# Tuning a nanobody against a DUF2750 domain

The target, a DUF2750 domain-containing protein from Gammaproteobacteria: MKTDQPSDISDKKMEQNFKKNYQDFIENVLHTQKVWGLQCAEGWAVCESNDYKDKEVLLFWSDENKAKKLAIDEWADYQPMMIEIDVFIDSWLHGMDEDGIYVGVDWGTDLDGVEIEPVVLIDDLLDD

The starting nanobody: EVQLVESGGGLVQAGGSLRLSCVASGITLNSPELAWYRQPPGNERDWVATIRVMSTYYADSVKGRFTVSRDNAKNTLYLQMNSLEPEDTATYYCWDHYYDIWGQGTLVTVSS

Predicted structure:
Amino acid sequence: MKTDQPSDISDKKMEQNFKKNYQDFIENVLHTQKVWGLQCAEGWAVCESNDYKDKEVLLFWSDENKAKKLAIDEWADYQPMMIEIDVFIDSWLHGMDEDGIYVGVDWGTDLDGVEIEPVVLIDDLLDD
Amino acid sequence: EVQLVESGGGLVQAGGSLRLSCVASGITLNSPELAWYRQPPGNERDWVATIRVMSTYYADSVKGRFTVSRDNAKNTLYLQMNSLEPEDTATYYCWDHYYDIWGQGTLVTVSS
Repeated sequence: MKTDQPSDISDKKMEQNFKKNYQDFIENVLHTQKVWGLQCAEGWAVCESNDYKDKEVLLFWSDENKAKKLAIDEWADYQPMMIEIDVFIDSWLHGMDEDGIYVGVDWGTDLDGVEIEPVVLIDDLLDD
Repeated sequence: EVQLVESGGGLVQAGGSLRLSCVASGITLNSPELAWYRQPPGNERDWVATIRVMSTYYADSVKGRFTVSRDNAKNTLYLQMNSLEPEDTATYYCWDHYYDIWGQGTLVTVSS
């Protein structure tokens, strides 16, 4: 395998897609003032971190259809749930930070993407 | 306007069980942090239990006997109270952290 060939290019494209999804999430949420979670009666869509041992990632989307696409397999009975941006920032992200839970945004069905500390996402949403 | 309505209180004998409900009206209750408090007759309001996204917390006096849970589809917070003692007699209130609002309470009386 060439040093700057298929595996390197695939990793860079994947990283670029993750960054694009993250930036698109920020832009869309700031425009609509809404965030979407995926919930069942007892909880919300969560998975193990791909990047950090023994950490969990709680998932959110910038629009309802993106969240609904993840209502498959183990989450087939889950429903999209709208969260106003102020509630997302002031309650969800702050509470998740206190609990050491990471946030994943606009992930697809491969369950991979940017994993970020809630306080970093808060800063990006507040544009400060 | 958001309102919280507690229900399920009543008279129960010591050793019995009771399940309290708290239903939000006026909005969807999608706050990740909700809590139960209680006010024994003639005393201050004491914290009982908190439910967060992935964790629950209990006052020492109720650990192992009480369980807080939620049903997102019903917009409802629950408190399952088992092995009730006369000292559990109180008016029980639910509390939403984000809106910083309380219900009117539901009275639980535990007789000897």

All structures and outcomes here came from computer prediction, and real binding may differ. Residues are numbered sequentially along each chain, without an antibody numbering scheme.

The site combined a helical stretch of the target, from D86 to D99, with nearby strands and loops. It offered hydrophobic side chains (W44, V46, L58, W92, I101) alongside acidic ones (E56, E98, D99). The nanobody met it with all three CDRs and some framework. Each step tested one mutation on the reference, meaning the best design so far.

## Around the helical stretch

The first step, S55L, was predicted to do essentially nothing to binding. In CDR2, the binder's S55 only grazed the target's D99. Leucine rested against that aspartate, but a hydrocarbon side chain has little to offer a carboxylate.

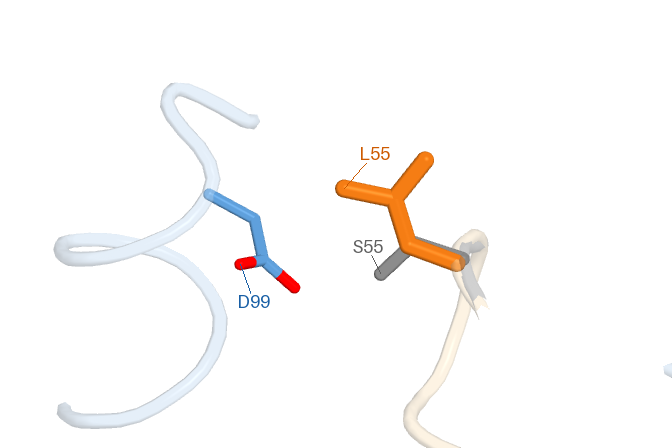
S55L beside the target's D99, with the old side chain in gray, the new one in orange and target residues in blue. The close-ups each come from a single predicted structure, whose polar contacts are dashed; the text goes by what most predictions agree on, which may be fewer bonds.

As a result of Y98R, much of the predicted affinity was lost. The CDR3 tyrosine had lain against the target's V87, D90 and S91, and with arginine the complex could not be modelled reliably. Despite the acid nearby, a positive charge was apparently no substitute for the ring.

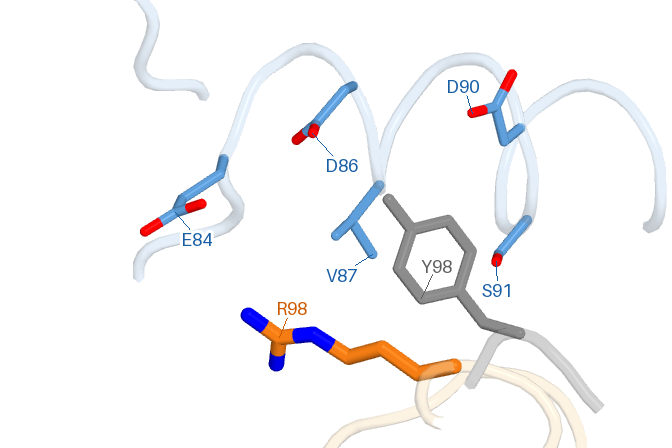
Y98R with the target's E84, D86, V87, D90 and S91.

P32G, in CDR1, seemed not to matter for modelled binding. Proline's packing against the target's S91 and W92 disappeared, but the glycine backbone and the binder's neighboring S31 both hydrogen-bonded to S91. The gains and losses may have cancelled.

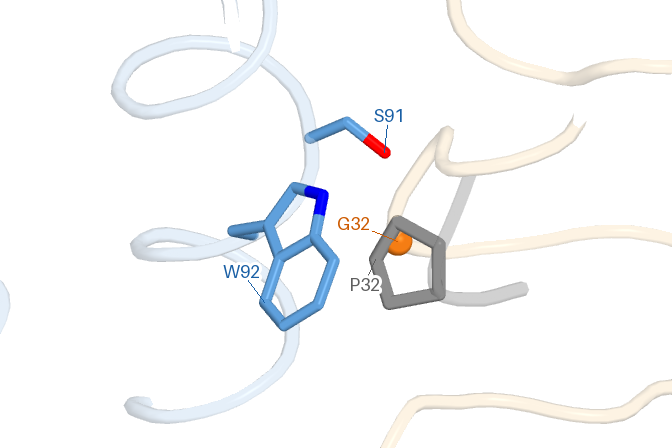
P32G next to the target's S91 and W92.

Introducing V53K sharply decreased predicted affinity. This CDR2 valine had nestled among the target's W44, L58 and W92, and the lysine variant had no trustworthy binding mode. Burying a charge among hydrophobic residues is costly, which is the likely explanation.

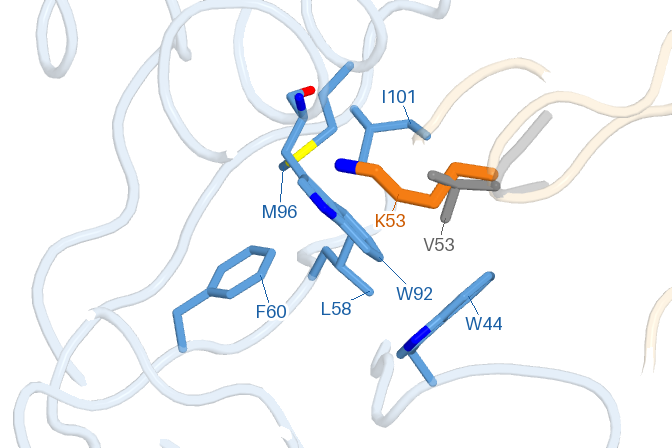
V53K overlaid on the reference pose, among the target's W44, L58, F60, W92, M96 and I101.

Next came Y98W, and the prediction was weaker binding. Tryptophan kept the target's V87 and D90 but traded S91 for D86, while the binder's R52 lost its salt bridge to D99. An aromatic ring alone was apparently not enough, and tyrosine's shape may have fitted better.

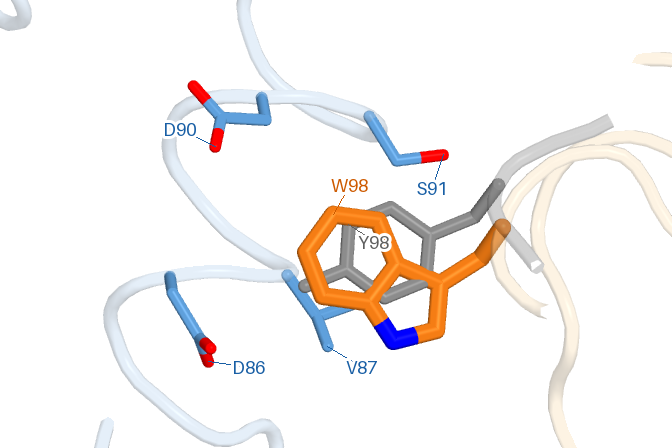
Y98W against the target's D86, V87, D90 and S91.

With H97K, computed affinity was neither gained nor lost. The CDR3 histidine had no consistent contact with the target, and lysine merely brushed the target's E98. The charges were complementary, but no salt bridge formed.

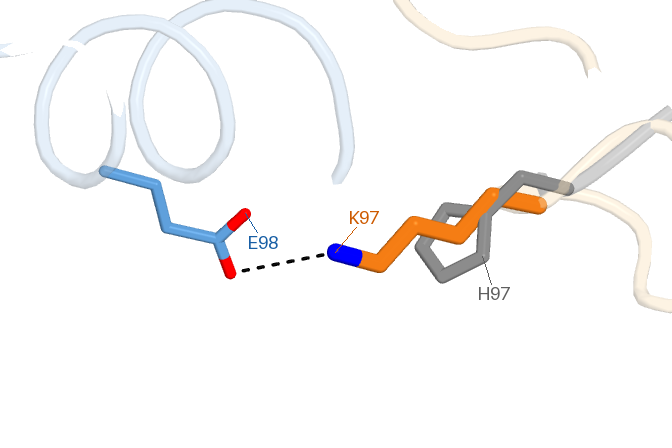
H97K near the target's E98.

Y57V likewise appeared to make little difference to predicted binding. The CDR2 tyrosine had only skimmed the target's D99, and valine made no lasting contact. The binder's R52 also lost its salt bridge to D99, this time without an evident penalty.

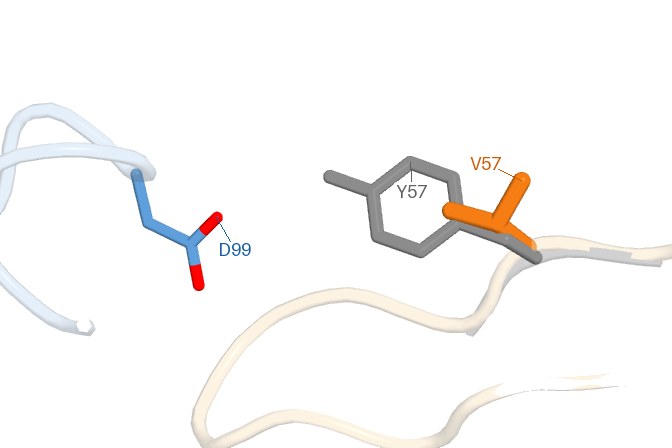
Y57V near the target's D99.

Putting P32A into the binder left its expected affinity about unchanged. Alanine preserved the packing on the target's S91 and W92 and added a backbone hydrogen bond to S91. As with glycine, the proline ring seemed dispensable, and the new bond brought no clear benefit.

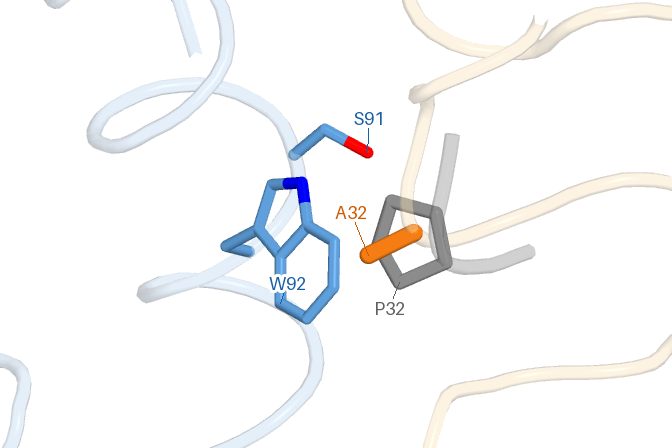
P32A alongside the target's S91 and W92.

## CDR2, the hydrophobic patch and its acidic rim

For M54N, the call was a reduction in predicted binding. The binder's methionine had packed against the target's V46, E56 and I101. Asparagine made only a hydrogen bond to E56, probably too little to repay the lost hydrophobic contact.

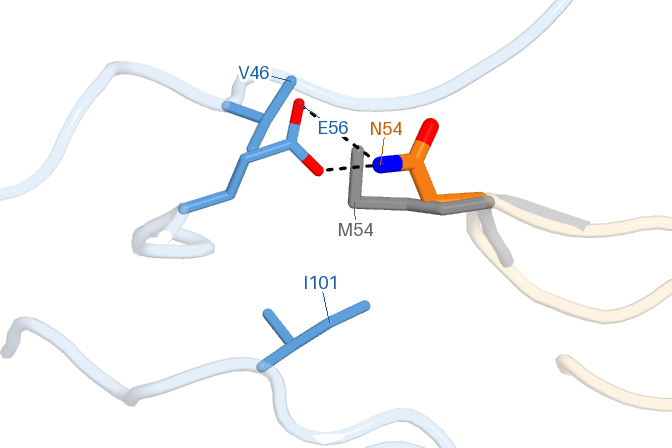
M54N with the target's V46, E56 and I101.

After M54I, modelled affinity stayed roughly where it was. Isoleucine touched the same three target residues as methionine. Together with the asparagine result, this suggested that the position needed nonpolar bulk but not methionine specifically.

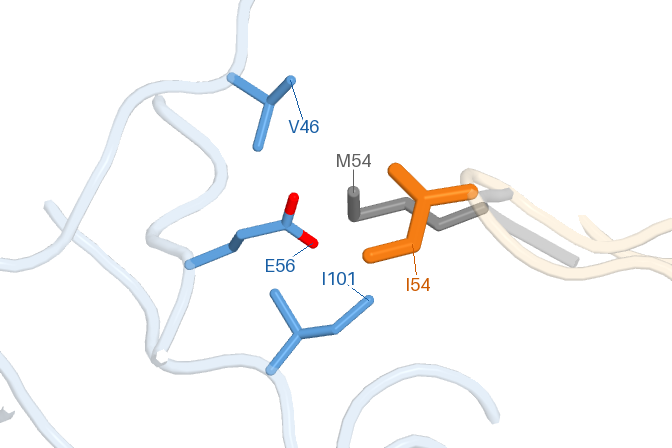
M54I facing the target's V46, E56 and I101.

S55K seemed to have no real bearing on predicted binding. Lysine lay against the target's D99, more closely than serine had, yet formed no salt bridge. Simply placing a positive charge near an acid did no more than leucine had.

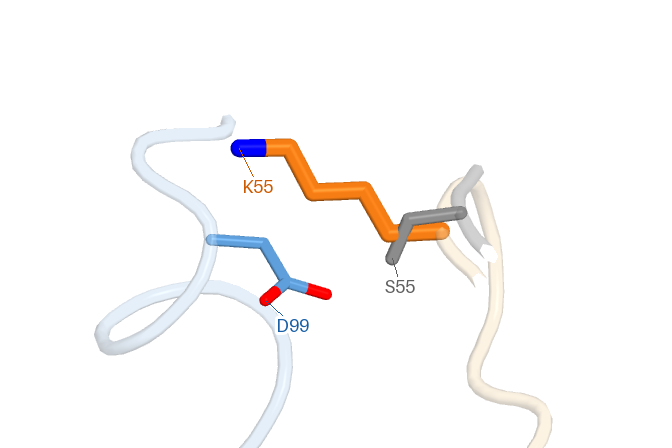
S55K beside the target's D99.

Introducing R52Y lowered the binder's computed affinity. The CDR2 arginine had formed salt bridges with the target's E98 and D99, whereas tyrosine just leaned on G95 and D99. The binder's V53 also lost touch with the target's L58. Neutral packing seemed a poor exchange for charge pairing here.

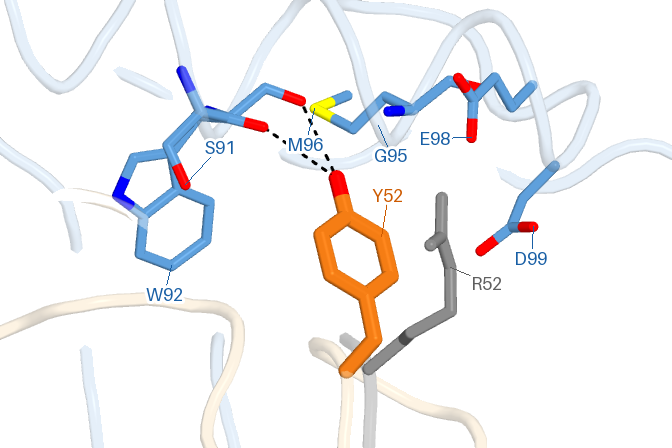
R52Y with the target's S91, W92, G95, M96, E98 and D99.

The next step was S55R, which was predicted to enhance binding. Where serine had hardly reached the target, arginine formed a salt bridge with E56, packed against D99 and hydrogen-bonded to its backbone. Its broad guanidinium group can engage several partners at once, which may explain why it helped where lysine and leucine had not. S55R became part of the reference.

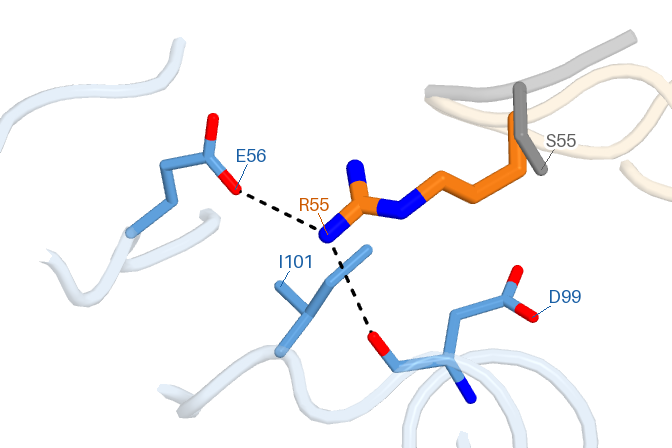
S55R among the target's E56, D99 and I101.

## Where CDR1 and CDR2 meet the target

Following P32K, predicted affinity fell steeply. Lysine made the backbone hydrogen bond to the target's S91 and touched S91 and G95, but gave up proline's contact with W92. Elsewhere, the binder's R52 gained packing on the target's E98, and its Y98 lost D86. A charge may be unwelcome beside W92, though these contacts did not fully explain so large a drop.

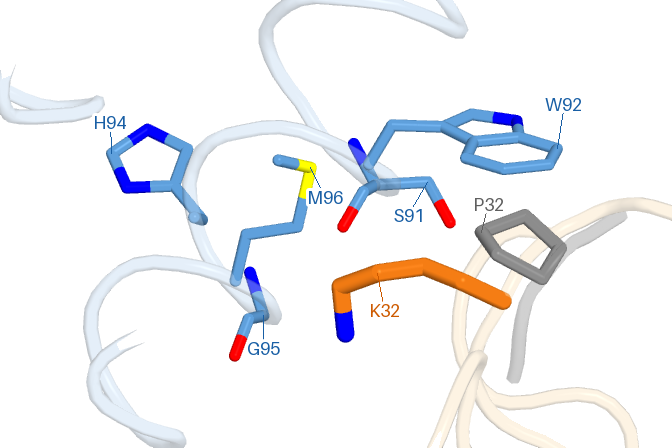
P32K with the target's S91, W92, H94, G95 and M96.

Y57R appeared to hurt modelled binding. In the reference carrying R55, the binder's Y57 packed on the target's D99 and hydrogen-bonded to it. Arginine held no stable contact, and R55 lost its salt bridge to E56. The binder's R52 and N72 gained hydrogen bonds to the target's G95 backbone and Q39, respectively, while N72 left W44. Another positive charge may have unsettled the arginines already in this loop.

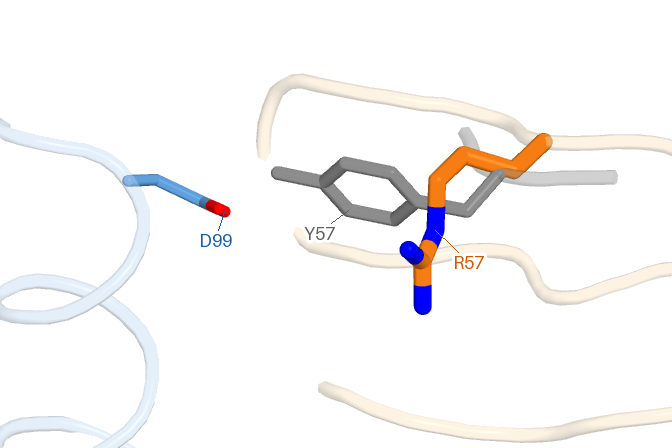
Y57R near the target's D99.

Introducing P32L decreased the expected affinity. Leucine retained the target's S91 and W92, reached G95 and made the backbone hydrogen bond to S91. With more contacts than proline, it offered no obvious reason for the decline.

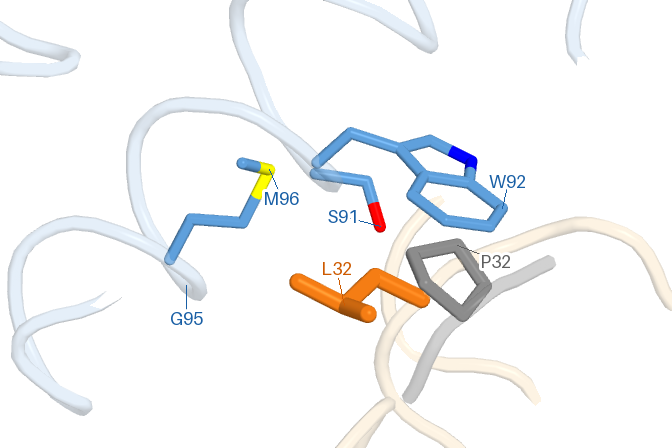
P32L against the target's S91, W92, G95 and M96.

Then came M54L, with a prediction of stronger binding. Leucine touched the target's V46, E56 and I101, just as methionine and isoleucine had, so the contacts alone did not explain the gain. Its shape may have fitted more snugly, although isoleucine had been tested before R55 was present. M54L joined S55R in the reference.

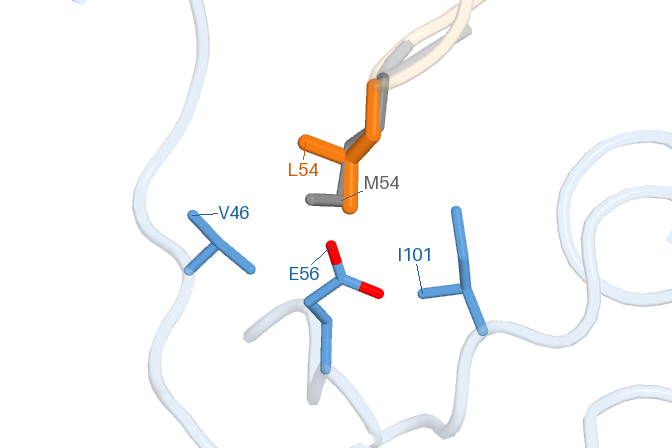
M54L with the target's V46, E56 and I101.

As a result of P32Y, the binder gained predicted affinity. Tyrosine kept proline's contacts with the target's S91 and W92, extended over G95, M96 and D99, and hydrogen-bonded to D99 and, through its backbone, to S91. A ring long enough to deliver a hydroxyl to D99 may be what set it apart from the other replacements.

The binder's neighboring residues adjusted: N30 gained contact with the target's M81, and L54 with L58. On the other side of the ledger, R52 lost packing on G95 and D99, Y57 lost its hydrogen bond to D99, and the binder's E33 came close to the like-charged E98. P32Y was kept.

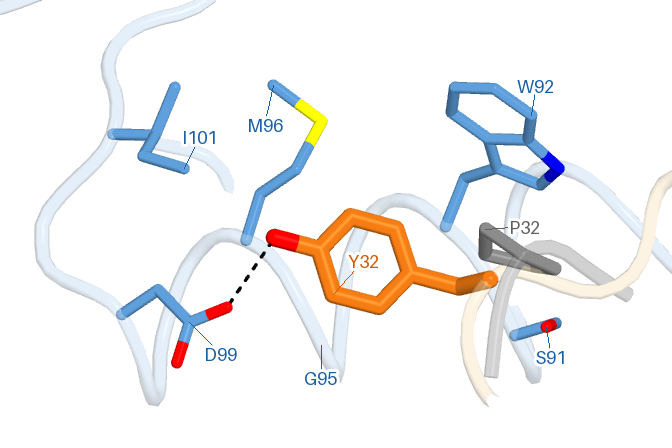
P32Y with the target's S91, W92, G95, M96, D99 and I101.

## The whole interface

The best design overall carried P32Y, M54L and S55R: EVQLVESGGGLVQAGGSLRLSCVASGITLNSYELAWYRQPPGNERDWVATIRVLRTYYADSVKGRFTVSRDNAKNTLYLQMNSLEPEDTATYYCWDHYYDIWGQGTLVTVSS

It was predicted to bind far better than the starting nanobody, and its interface was modelled with confidence.

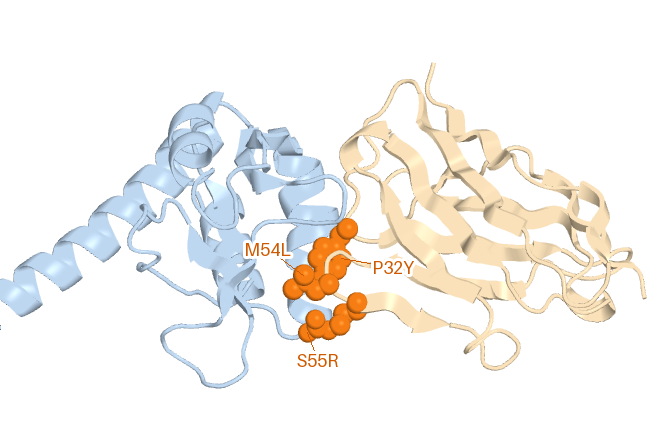
The final complex, with the target in pale blue, the binder in pale orange and the side chains that differ from the start as orange spheres.

For this target, the predictions favored a hydrophobic center flanked by well-placed arginines. At the center, the binder's V53 sat against the target's W44, L58 and W92, and position 54 needed a nonpolar side chain, preferably leucine, against V46, L58 and I101. At the rim, the binder's R52 paired with the target's E98 and D99, and R55 with E56.

Along the helical stretch, tyrosine was favored at binder positions 32 and 98, the first spanning the target's S91 to D99 and the second covering D86, V87, D90 and S91. The binder's N30 and framework N72 added hydrogen bonds, to the target's M82 and W92 and to Q39 through A41, respectively, but neither was varied.

The predictions argued most strongly against lysine at binder positions 32 and 53 and arginine at 98. They also disfavored leucine at 32, tyrosine at 52, asparagine at 54, arginine at 57 and tryptophan at 98. Although the target is acidic, added positive charge improved predicted binding only where it formed a specific salt bridge.